# A nanobody against a MaoC family dehydratase domain

The binder covers a surface built mainly from β-strands, together with an adjoining loop and the edge of a helix. Charged side chains, both acidic and basic, lie among small hydrophobic ones, and exposed backbone offers partners for hydrogen bonds. The target is a MaoC family dehydratase N-terminal domain-containing protein from Gammaproteobacteria, and the sequence shown may be just one domain of it.

Target: MNEYLDYFEDIDIGKRYVATQPFRVSRDDIVAYALMWDWRPHHVDEQAASESLFQGLVACGSHVFAIWTRLSLQAQSESRAQAVMAGLGCEMRIRLPVRPGDEISYSGEVVAKRESKSRGDAGIIETHHELHNQNGDLVFQVDAVTLVRTRPSR

Starting nanobody (VHH): QVQLQESGGGLVQAGDSLRLSCAASGRTDSIYGMGWFRQAPGKEREFVAASYTYESYGDSVKGRFTISRNNAKNTVYLQMNSLKPEDTAVYYCVAVDDDENGFVSRAESYNYWGQGTQVTVSS

Predicted complex (target, then binder):
């Protein structure tokens, strides 16, 4: 497990993470998630959704955020995962709807790093994350600030 | 209480270089990061560069501008090469002391701002 981590010193600005397999978003997944967390009609009812601005069923925003979380973890496990201690914050932006049958792909890129002033055993990494659908359209993005452990001393 | 004073602005021609300086005074022992923003007339403030432990750059200046920092003098520099008319703006020195949770490229992350220095690039 430890030999598969990137510590703060190991992470360079410009490092990329890519999930090798997309995540398919099914209609049943959209409805099941929305019935629990965001039951606005256009997320759960096909007739209401067809009459909405979206003209069809769409995944709610928190569901797309959860898909991002899953895919970003998948991408890190497919390479070397960052030695994350905590998420410090994030900003998300919805660019296009996510619809039943969409295949969502993920990429991320490290855009900034700095040492932590409050912790001698950590640094701070900023990463820009994107989700794209099967047509290559940008559907969702996240900018995240993460506290990452420095390499342990011997 | 940190005060920031920029210097080095002026009028130059496209293709020229210019070096800005910013000296911090006051309670400088707490300064965590320093950087530069710019604002052209009628536009929003734009991130230029920041120096913490590592350097970050706005996309429009990558490869042309270099930020450097002398912590002993509490001074940050911006070396601006291959200047273009689009680089014309007021350049503001910025600093942050203890707030480490913000994004380096966002103006809201910085609680100290200089008065600004004008850079004008003629064609």
């Amino acid at each position: 497990m430890n030999e598969y981590l990137d510590y703060f010193e190991d992470i360079d600005i410009g490092k990329r993470y890519v999930a090798t397999q997309p995540f398919r978003v099914s209609r049943d997944d959209i409805v099941a998630y929305a019935l629990m967390w965001d039951w606005r009609p256009h997320h759960v009812d096909e007739q209401a959704a067809s009459e909405s601005l979206f003209q069809g069923l769409v995944a709610c925003g928190s569901h797309v955020f959860a898909i991002w979380t899953r895919l970003s973890l998948q991408a890190q496990s497919e390479s070397r995962a960052q030695a994350v201690m905590a998420g410090l914050g994030c900003e998300m932006r919805i660019r296009l709807p996510v619809r039943p049958g969409d295949e969502i792909s993920y990429s991320g890129e490290v855009v900034a790093k700095r040492e932590s002033k409050s912790r001698g055993d950590a640094g701070i990494i900023e990463t820009h994350h994107e989700l794209h659908n099967q047509n290559g359209d940008l559907v969702f993005q996240v900018d995240a600030v993460t506290l990452v452990r420095t390499r342990p001393s011997r | 209480q940190v005060q920031l004073q920029e210097s080095g602005g002026g009028l130059v021609q496209a293709g020229d270089s210019l070096r800005l300086s910013c000296a911090a005074s006051g309670r400088t022992d707490s300064i965590y990061g320093m950087g530069w923003f710019r604002q052209a007339p009628g536009k929003e403030r734009e991130f230029v560069a920041a120096s913490y432990t590592y350097e970050s750059y706005g996309d429009s200046v990558k490869g042309r501008f270099t930020i450097s920092r002398n912590n002993a003098k509490n001074t940050v520099y911006l070396q601006m090469n291959s200047l273009k008319p689009e680089d014309t703006a007021v350049y503001y020195c910025v600093a942050v002391d203890d707030d480490e949770n913000g994004f380096v490229s966002r103006a809201e992350s910085y609680n100290y701002w200089g008065q600004g220095t004008q850079v004008t690039v003629s064609s």

Residues are numbered sequentially along each chain, without an antibody numbering scheme. All structures and binding effects described here come from computation rather than measurement. Every mutation is in the binder, and each variant is built on and compared with the current lead, the best design up to that point.

## 1. S56D

S56, in CDR2, makes only glancing contact with target V111 and A112. With aspartate here, the design is predicted to bind far more weakly, and the starting design remains the lead. The variant has no reliably modelled binding mode. A plausible reason is that a larger, charged side chain fits poorly against these nonpolar residues.

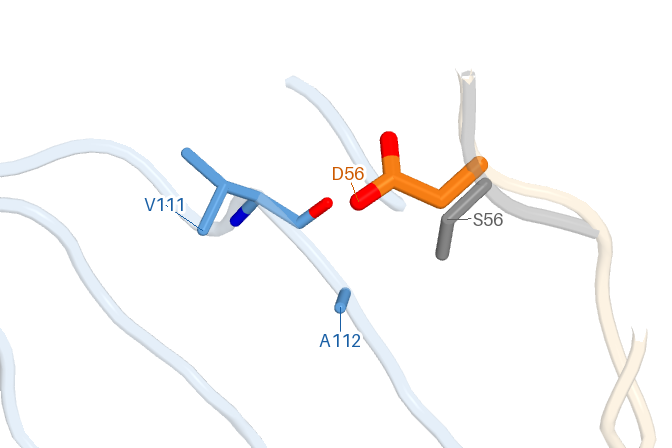
S56D beside target V111 and A112, with the old side chain in gray, the new one in orange and target residues in blue. Dashes in these pictures mark polar contacts in a single prediction; a bond that most other predictions lack is treated as absent in the text.

## 2. E100Y

E100, in CDR3, hydrogen-bonds to target S116, S118 and the backbone of K117. It also rests against target I124, while its own backbone bonds to target R114. The tyrosine variant ranks about level with the lead and is not kept. Y100 gives up those contacts and lies against target L88. Meanwhile, binder D99 takes up hydrogen bonds to target S116 and the K117 backbone, so a neighbouring carboxylate may be compensating for the lost one.

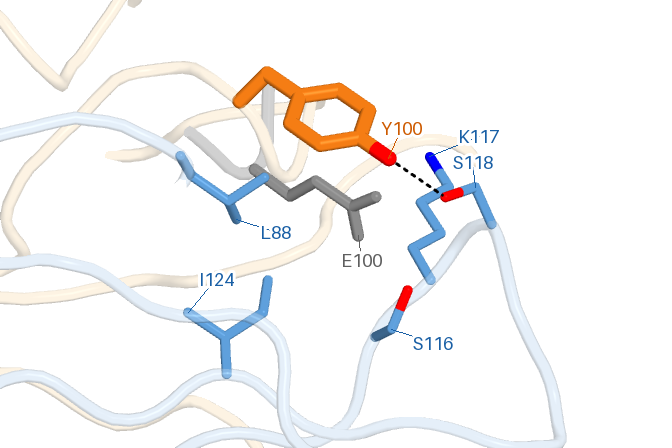
E100Y with target L88, S116, K117, S118 and I124.

## 3. G102P

G102, in CDR3, forms a hydrogen bond through its backbone to target R114. Proline is predicted to impair binding, so glycine stays. The variant's placement on the target is uncertain. Proline restricts the backbone and lacks an amide hydrogen, and it probably cannot reproduce the local shape that glycine allows.

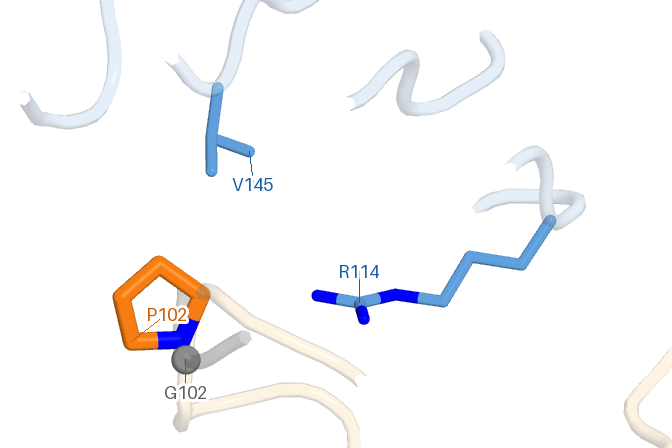
G102P with target R114 and V145.

## 4. Y54A

The ring of Y54, in CDR2, lies against target F8 and K113. Cutting it back to alanine leaves predicted binding essentially unchanged, and the lead stands. A54 still touches target K113 but no longer reaches F8. Elsewhere, binder T53 gains contact with target R114 as binder V104 loses it, and binder F103 meets target C90. The aromatic contact with target F8 appears dispensable.

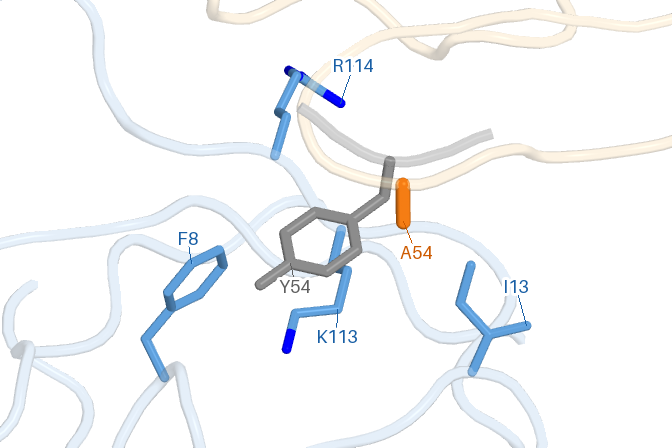
Y54A with target F8, I13, K113 and R114.

## 5. Y54I

A branched aliphatic side chain now replaces the same tyrosine, which touches target F8 and K113. This variant ranks much the same as the lead and is not carried forward. I54 keeps only the K113 contact, and binder N101 comes to rest on target L88. Hydrophobic bulk at position 54 seems to offer little over alanine.

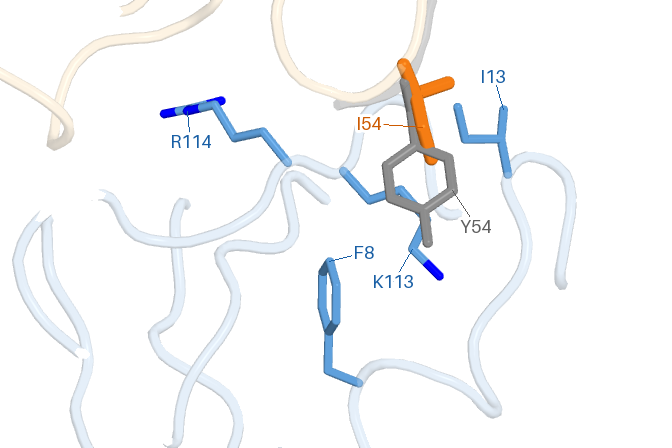
Y54I with target F8, I13, K113 and R114.

## 6. Y54E

Glutamate brings a negative charge to the place where Y54 meets target F8 and K113. Predicted binding hardly shifts, and tyrosine is retained. E54 lies against target K113 without a modelled salt bridge. Since small, branched and acidic replacements all fare alike, this position probably contributes little specific recognition.

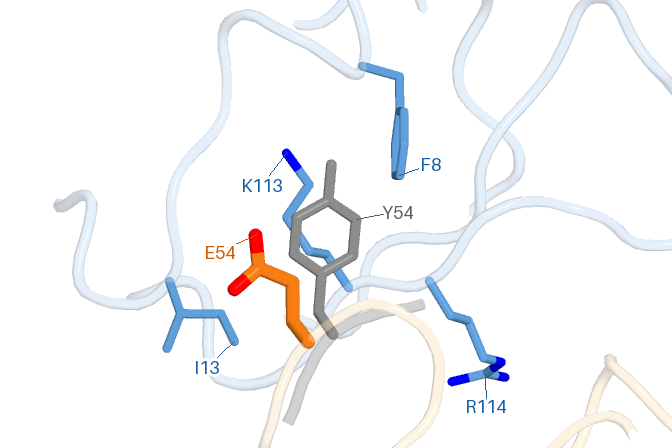
Y54E with target F8, I13, K113 and R114.

## 7. F103L

F103, in CDR3, sits against target E91, E126, D143, A144 and V145. The leucine variant is predicted to bind more tightly and becomes the current lead. L103 keeps these neighbours except A144. Binder N101 gains contact with target L88, and binder V104 loses contact with target R114. Leucine may fit more easily than a rigid ring between the acidic side chains while still covering the hydrophobic target V145.

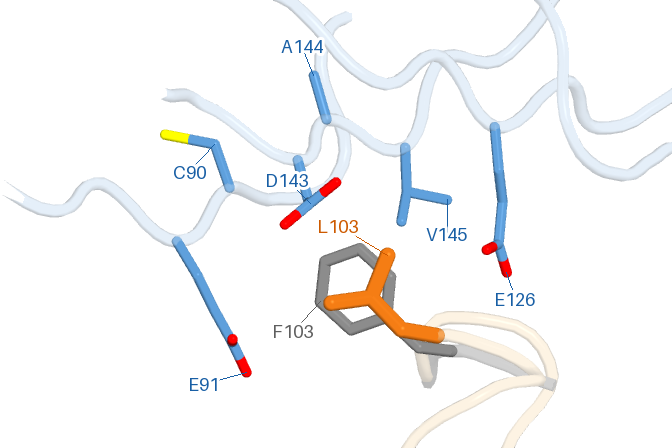
F103L with target C90, E91, E126, D143, A144 and V145.

## 8. D99A

In the current lead, CDR3 residue D99 has no persistent contact with the target. Alanine is predicted to improve binding, and it joins L103 in the new lead. A99 makes no lasting contact either, so the contacts do not explain the gain. Removing a charge from an acidic stretch of CDR3 might affect the loop's shape or electrostatics.

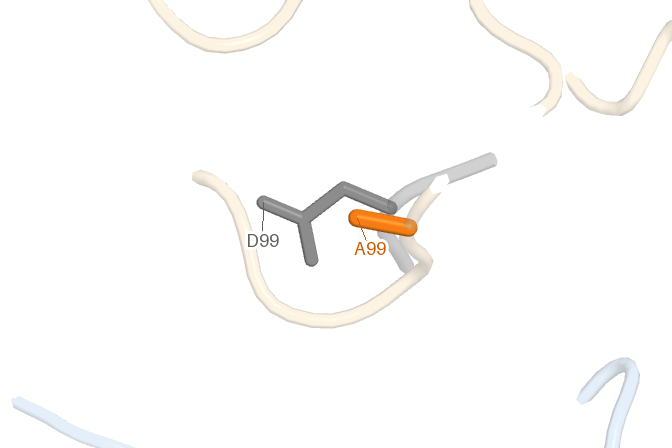
D99A, with no target residue close enough to be drawn.

## 9. V104S

V104, in CDR3, touches target A112 and hydrogen-bonds through its backbone to target E126. The serine variant ranks higher and takes over as lead. S104 keeps the backbone bond and adds a side-chain hydrogen bond to target E126. It gives up target A112, which binder S56 now rests against, and binder R106 gains closer contact with target E91. A small hydroxyl probably suits the acidic neighbour better than valine's methyl groups do.

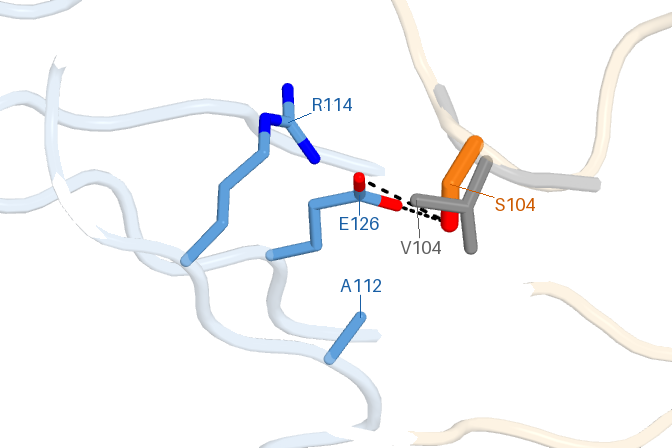
V104S with target A112, R114 and E126.

## 10. S56D

Aspartate is introduced at position 56 again, this time in a lead whose serine sits against target A112. The variant ranks far lower and is dropped. As before, no dependable pose emerges. The changes in CDR3 have evidently not made this spot more accepting of a larger, charged group.

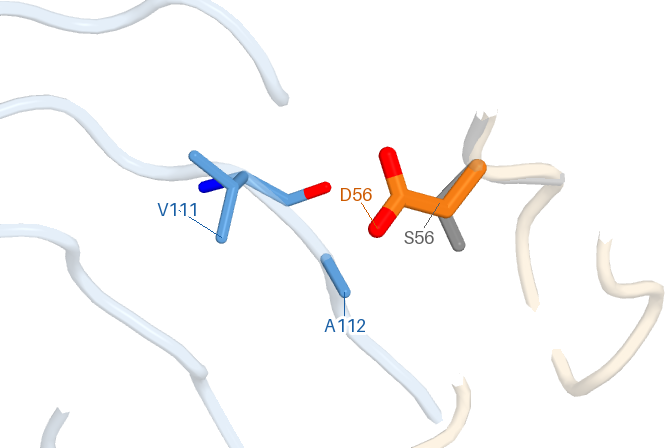
S56D with target V111 and A112, the variant laid onto the earlier design's pose.

## 11. S56L

Leucine places a nonpolar side chain where S56 meets target A112. The mutation is predicted to impair binding severely, and serine stays. L56 still touches target A112, but binder Y54 loses target F8, and binder E100 loses its hydrogen bond to the backbone of target S118. Charge alone therefore cannot explain the sensitivity of position 56. Added bulk may be shifting the binder on the surface.

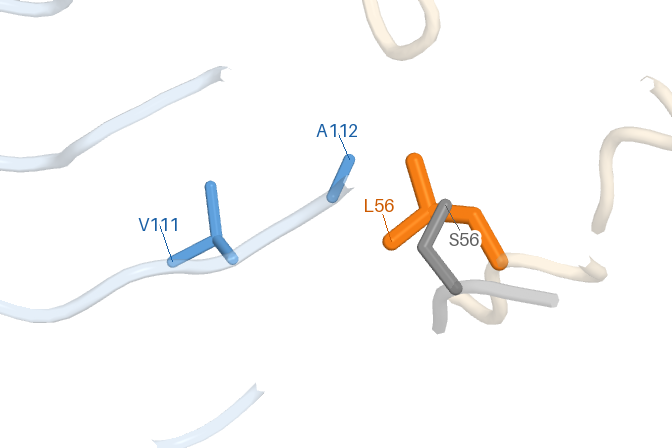
S56L with target V111 and A112.

## 12. E55L+S56M

Both mutations fall in CDR2, where E55 grazes target I13 and S56 rests against target A112. Together they are predicted to make binding much weaker, and neither is kept. The complex cannot be modelled with confidence. Methionine would fit the pattern of poorly tolerated bulk at position 56, but its effect cannot be separated from that of E55L.

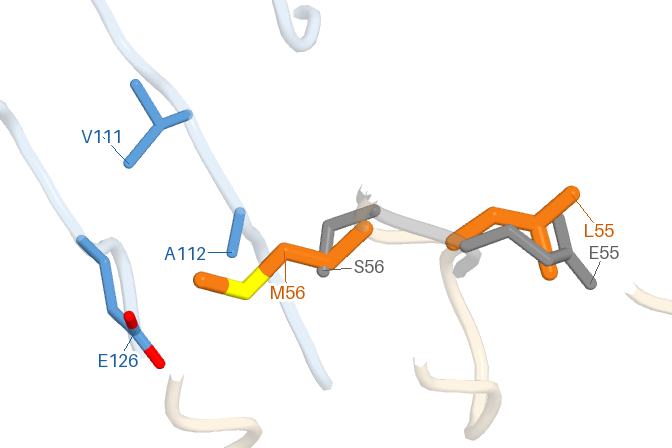
E55L+S56M with target V111, A112 and E126, the variant laid onto the earlier design's pose.

## 13. Y54I+E55D

Here Y54, which touches target F8 and K113, changes along with E55, which only brushes target I13. The pair ranks far below the lead and is set aside. I54 keeps target K113 but loses F8, and D55 still brushes target I13, which does little to explain so large a drop. Y54I alone was neutral in the starting design, so suspicion falls on E55D or the combination, although E55D has not been isolated.

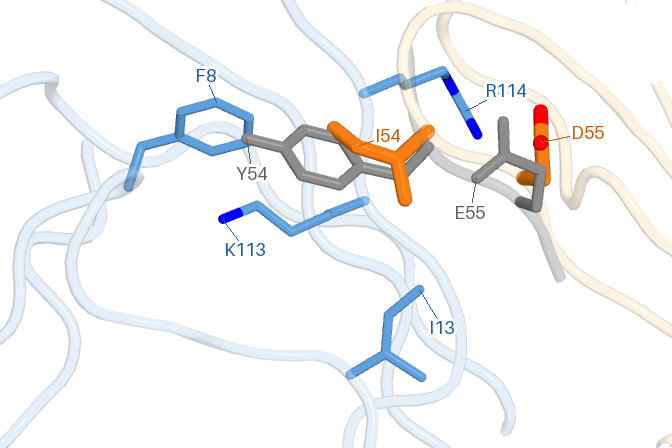
Y54I+E55D with target F8, I13, K113 and R114.

## 14. S56V

Valine, compact but branched, replaces the serine next to target A112. Binding is predicted to be far weaker, and the lead is unchanged. V56 touches target I13 and K113 instead of A112, while binder R106 loses some of its contact with target E91. Even a modest increase in size appears to disturb the fit, consistent with the other replacements at this position.

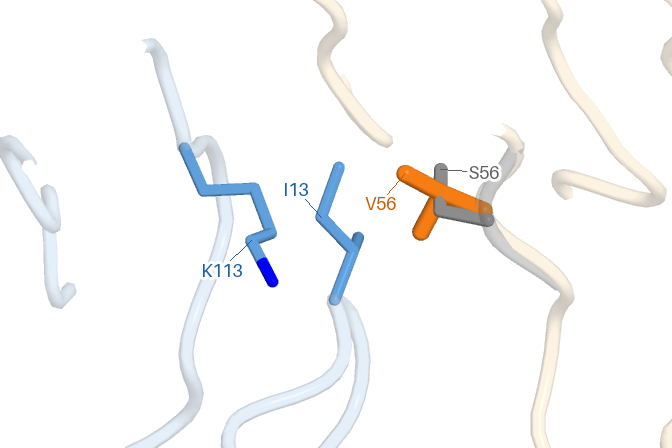
S56V with target I13 and K113, the old binder laid onto the new pose.

## 15. T53S+E55Q

T53, in CDR2, lies against target E115 and hydrogen-bonds to its backbone, while E55 lightly touches target I13. The double variant is predicted to bind more tightly and becomes the lead, carrying both mutations forward. S53 and Q55 make the same contacts as their predecessors, leaving the gain unexplained. Serine retains the hydroxyl without a methyl group, and glutamine retains the length without the charge. Either or both could be responsible.

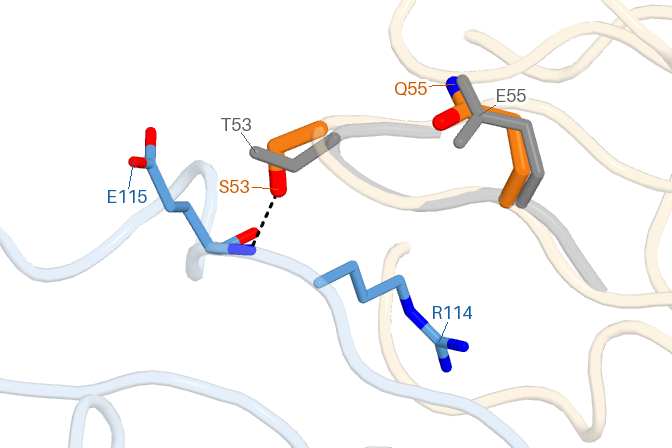
T53S+E55Q with target R114 and E115.

## 16. Y52Q

Y52, in CDR2, lies against target R114. Glutamine ranks much lower, so tyrosine remains. Q52 still touches the arginine, and binder D98 gains a salt bridge to target K117, but this does not rescue the variant. The likely loss is the aromatic face, which can support an arginine through broad packing and cation–π attraction in a way that an amide cannot.

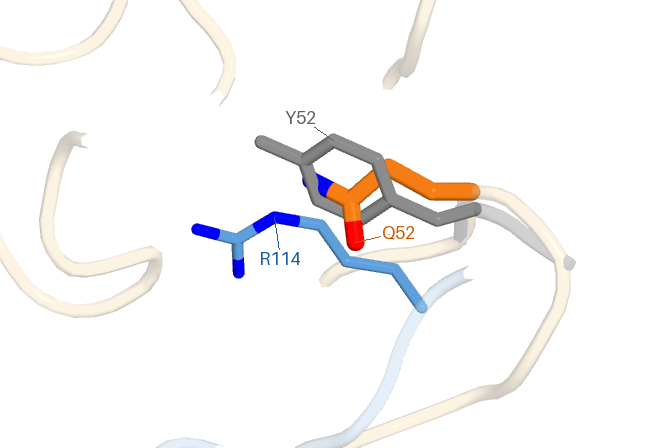
Y52Q with target R114.

## 17. G102Y

Tyrosine adds a large ring at G102, whose backbone bonds to target R114. It is predicted to impair binding greatly and is not adopted. The backbone bond survives, and new hydrogen bonds link the binder S30 backbone to target K117 and binder Y32 to target R114. These contacts do not account for the loss. Taken with the proline result, it suggests that CDR3 needs glycine's small size or backbone freedom here.

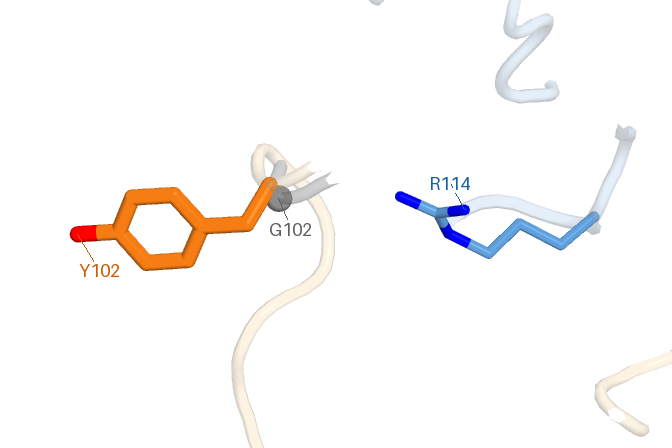
G102Y with target R114.

## The resulting design

The best design is variant 15, which carries T53S+E55Q+D99A+F103L+V104S. It ranks far higher than the starting nanobody, and its interface is predicted with confidence.

Final nanobody: QVQLQESGGGLVQAGDSLRLSCAASGRTDSIYGMGWFRQAPGKEREFVAASYSYQSYGDSVKGRFTISRNNAKNTVYLQMNSLKPEDTAVYYCVAVDDAENGLSSRAESYNYWGQGTQVTVSS

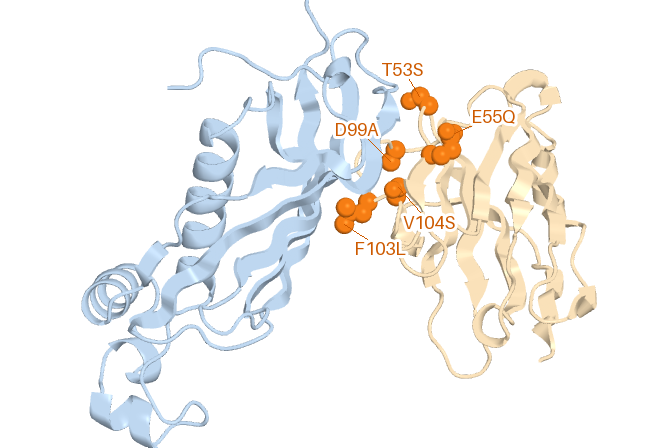
The whole final complex, with the target in pale blue, the binder in pale orange and the side chains that differ from the start as orange spheres.

## What the predictions favor

Much of the modelled interface gathers around target R114 to S118. Binder Y32 and Y52 lie against R114, the backbones of binder E100 and G102 bond to it, and binder Y32 and S53 bond to the backbone of target E115. The predictions favor an aromatic ring at binder position 52 and glycine at 102. Binder E100 engages the target loop from S116 to S118, although tyrosine was tolerated while D99 was available to stand in.

The acidic patch of target E91, E126 and D143 is met by binder residues 103, 104 and 106. Here the predictions favor leucine over phenylalanine at 103 and a small hydrogen-bonding serine at 104. Binder R106, never varied, supplies salt bridges to target E91 and D143.

Serine is favored at binder position 56, beside target A112, while position 54 accepts varied side chains on its own. Alanine is preferred to aspartate at 99, and S53 and Q55 are favored as a pair. The changes to avoid, on these predictions, are added bulk or charge at 56, proline or a large ring at 102, glutamine in place of the ring at 52, and the combination Y54I+E55D.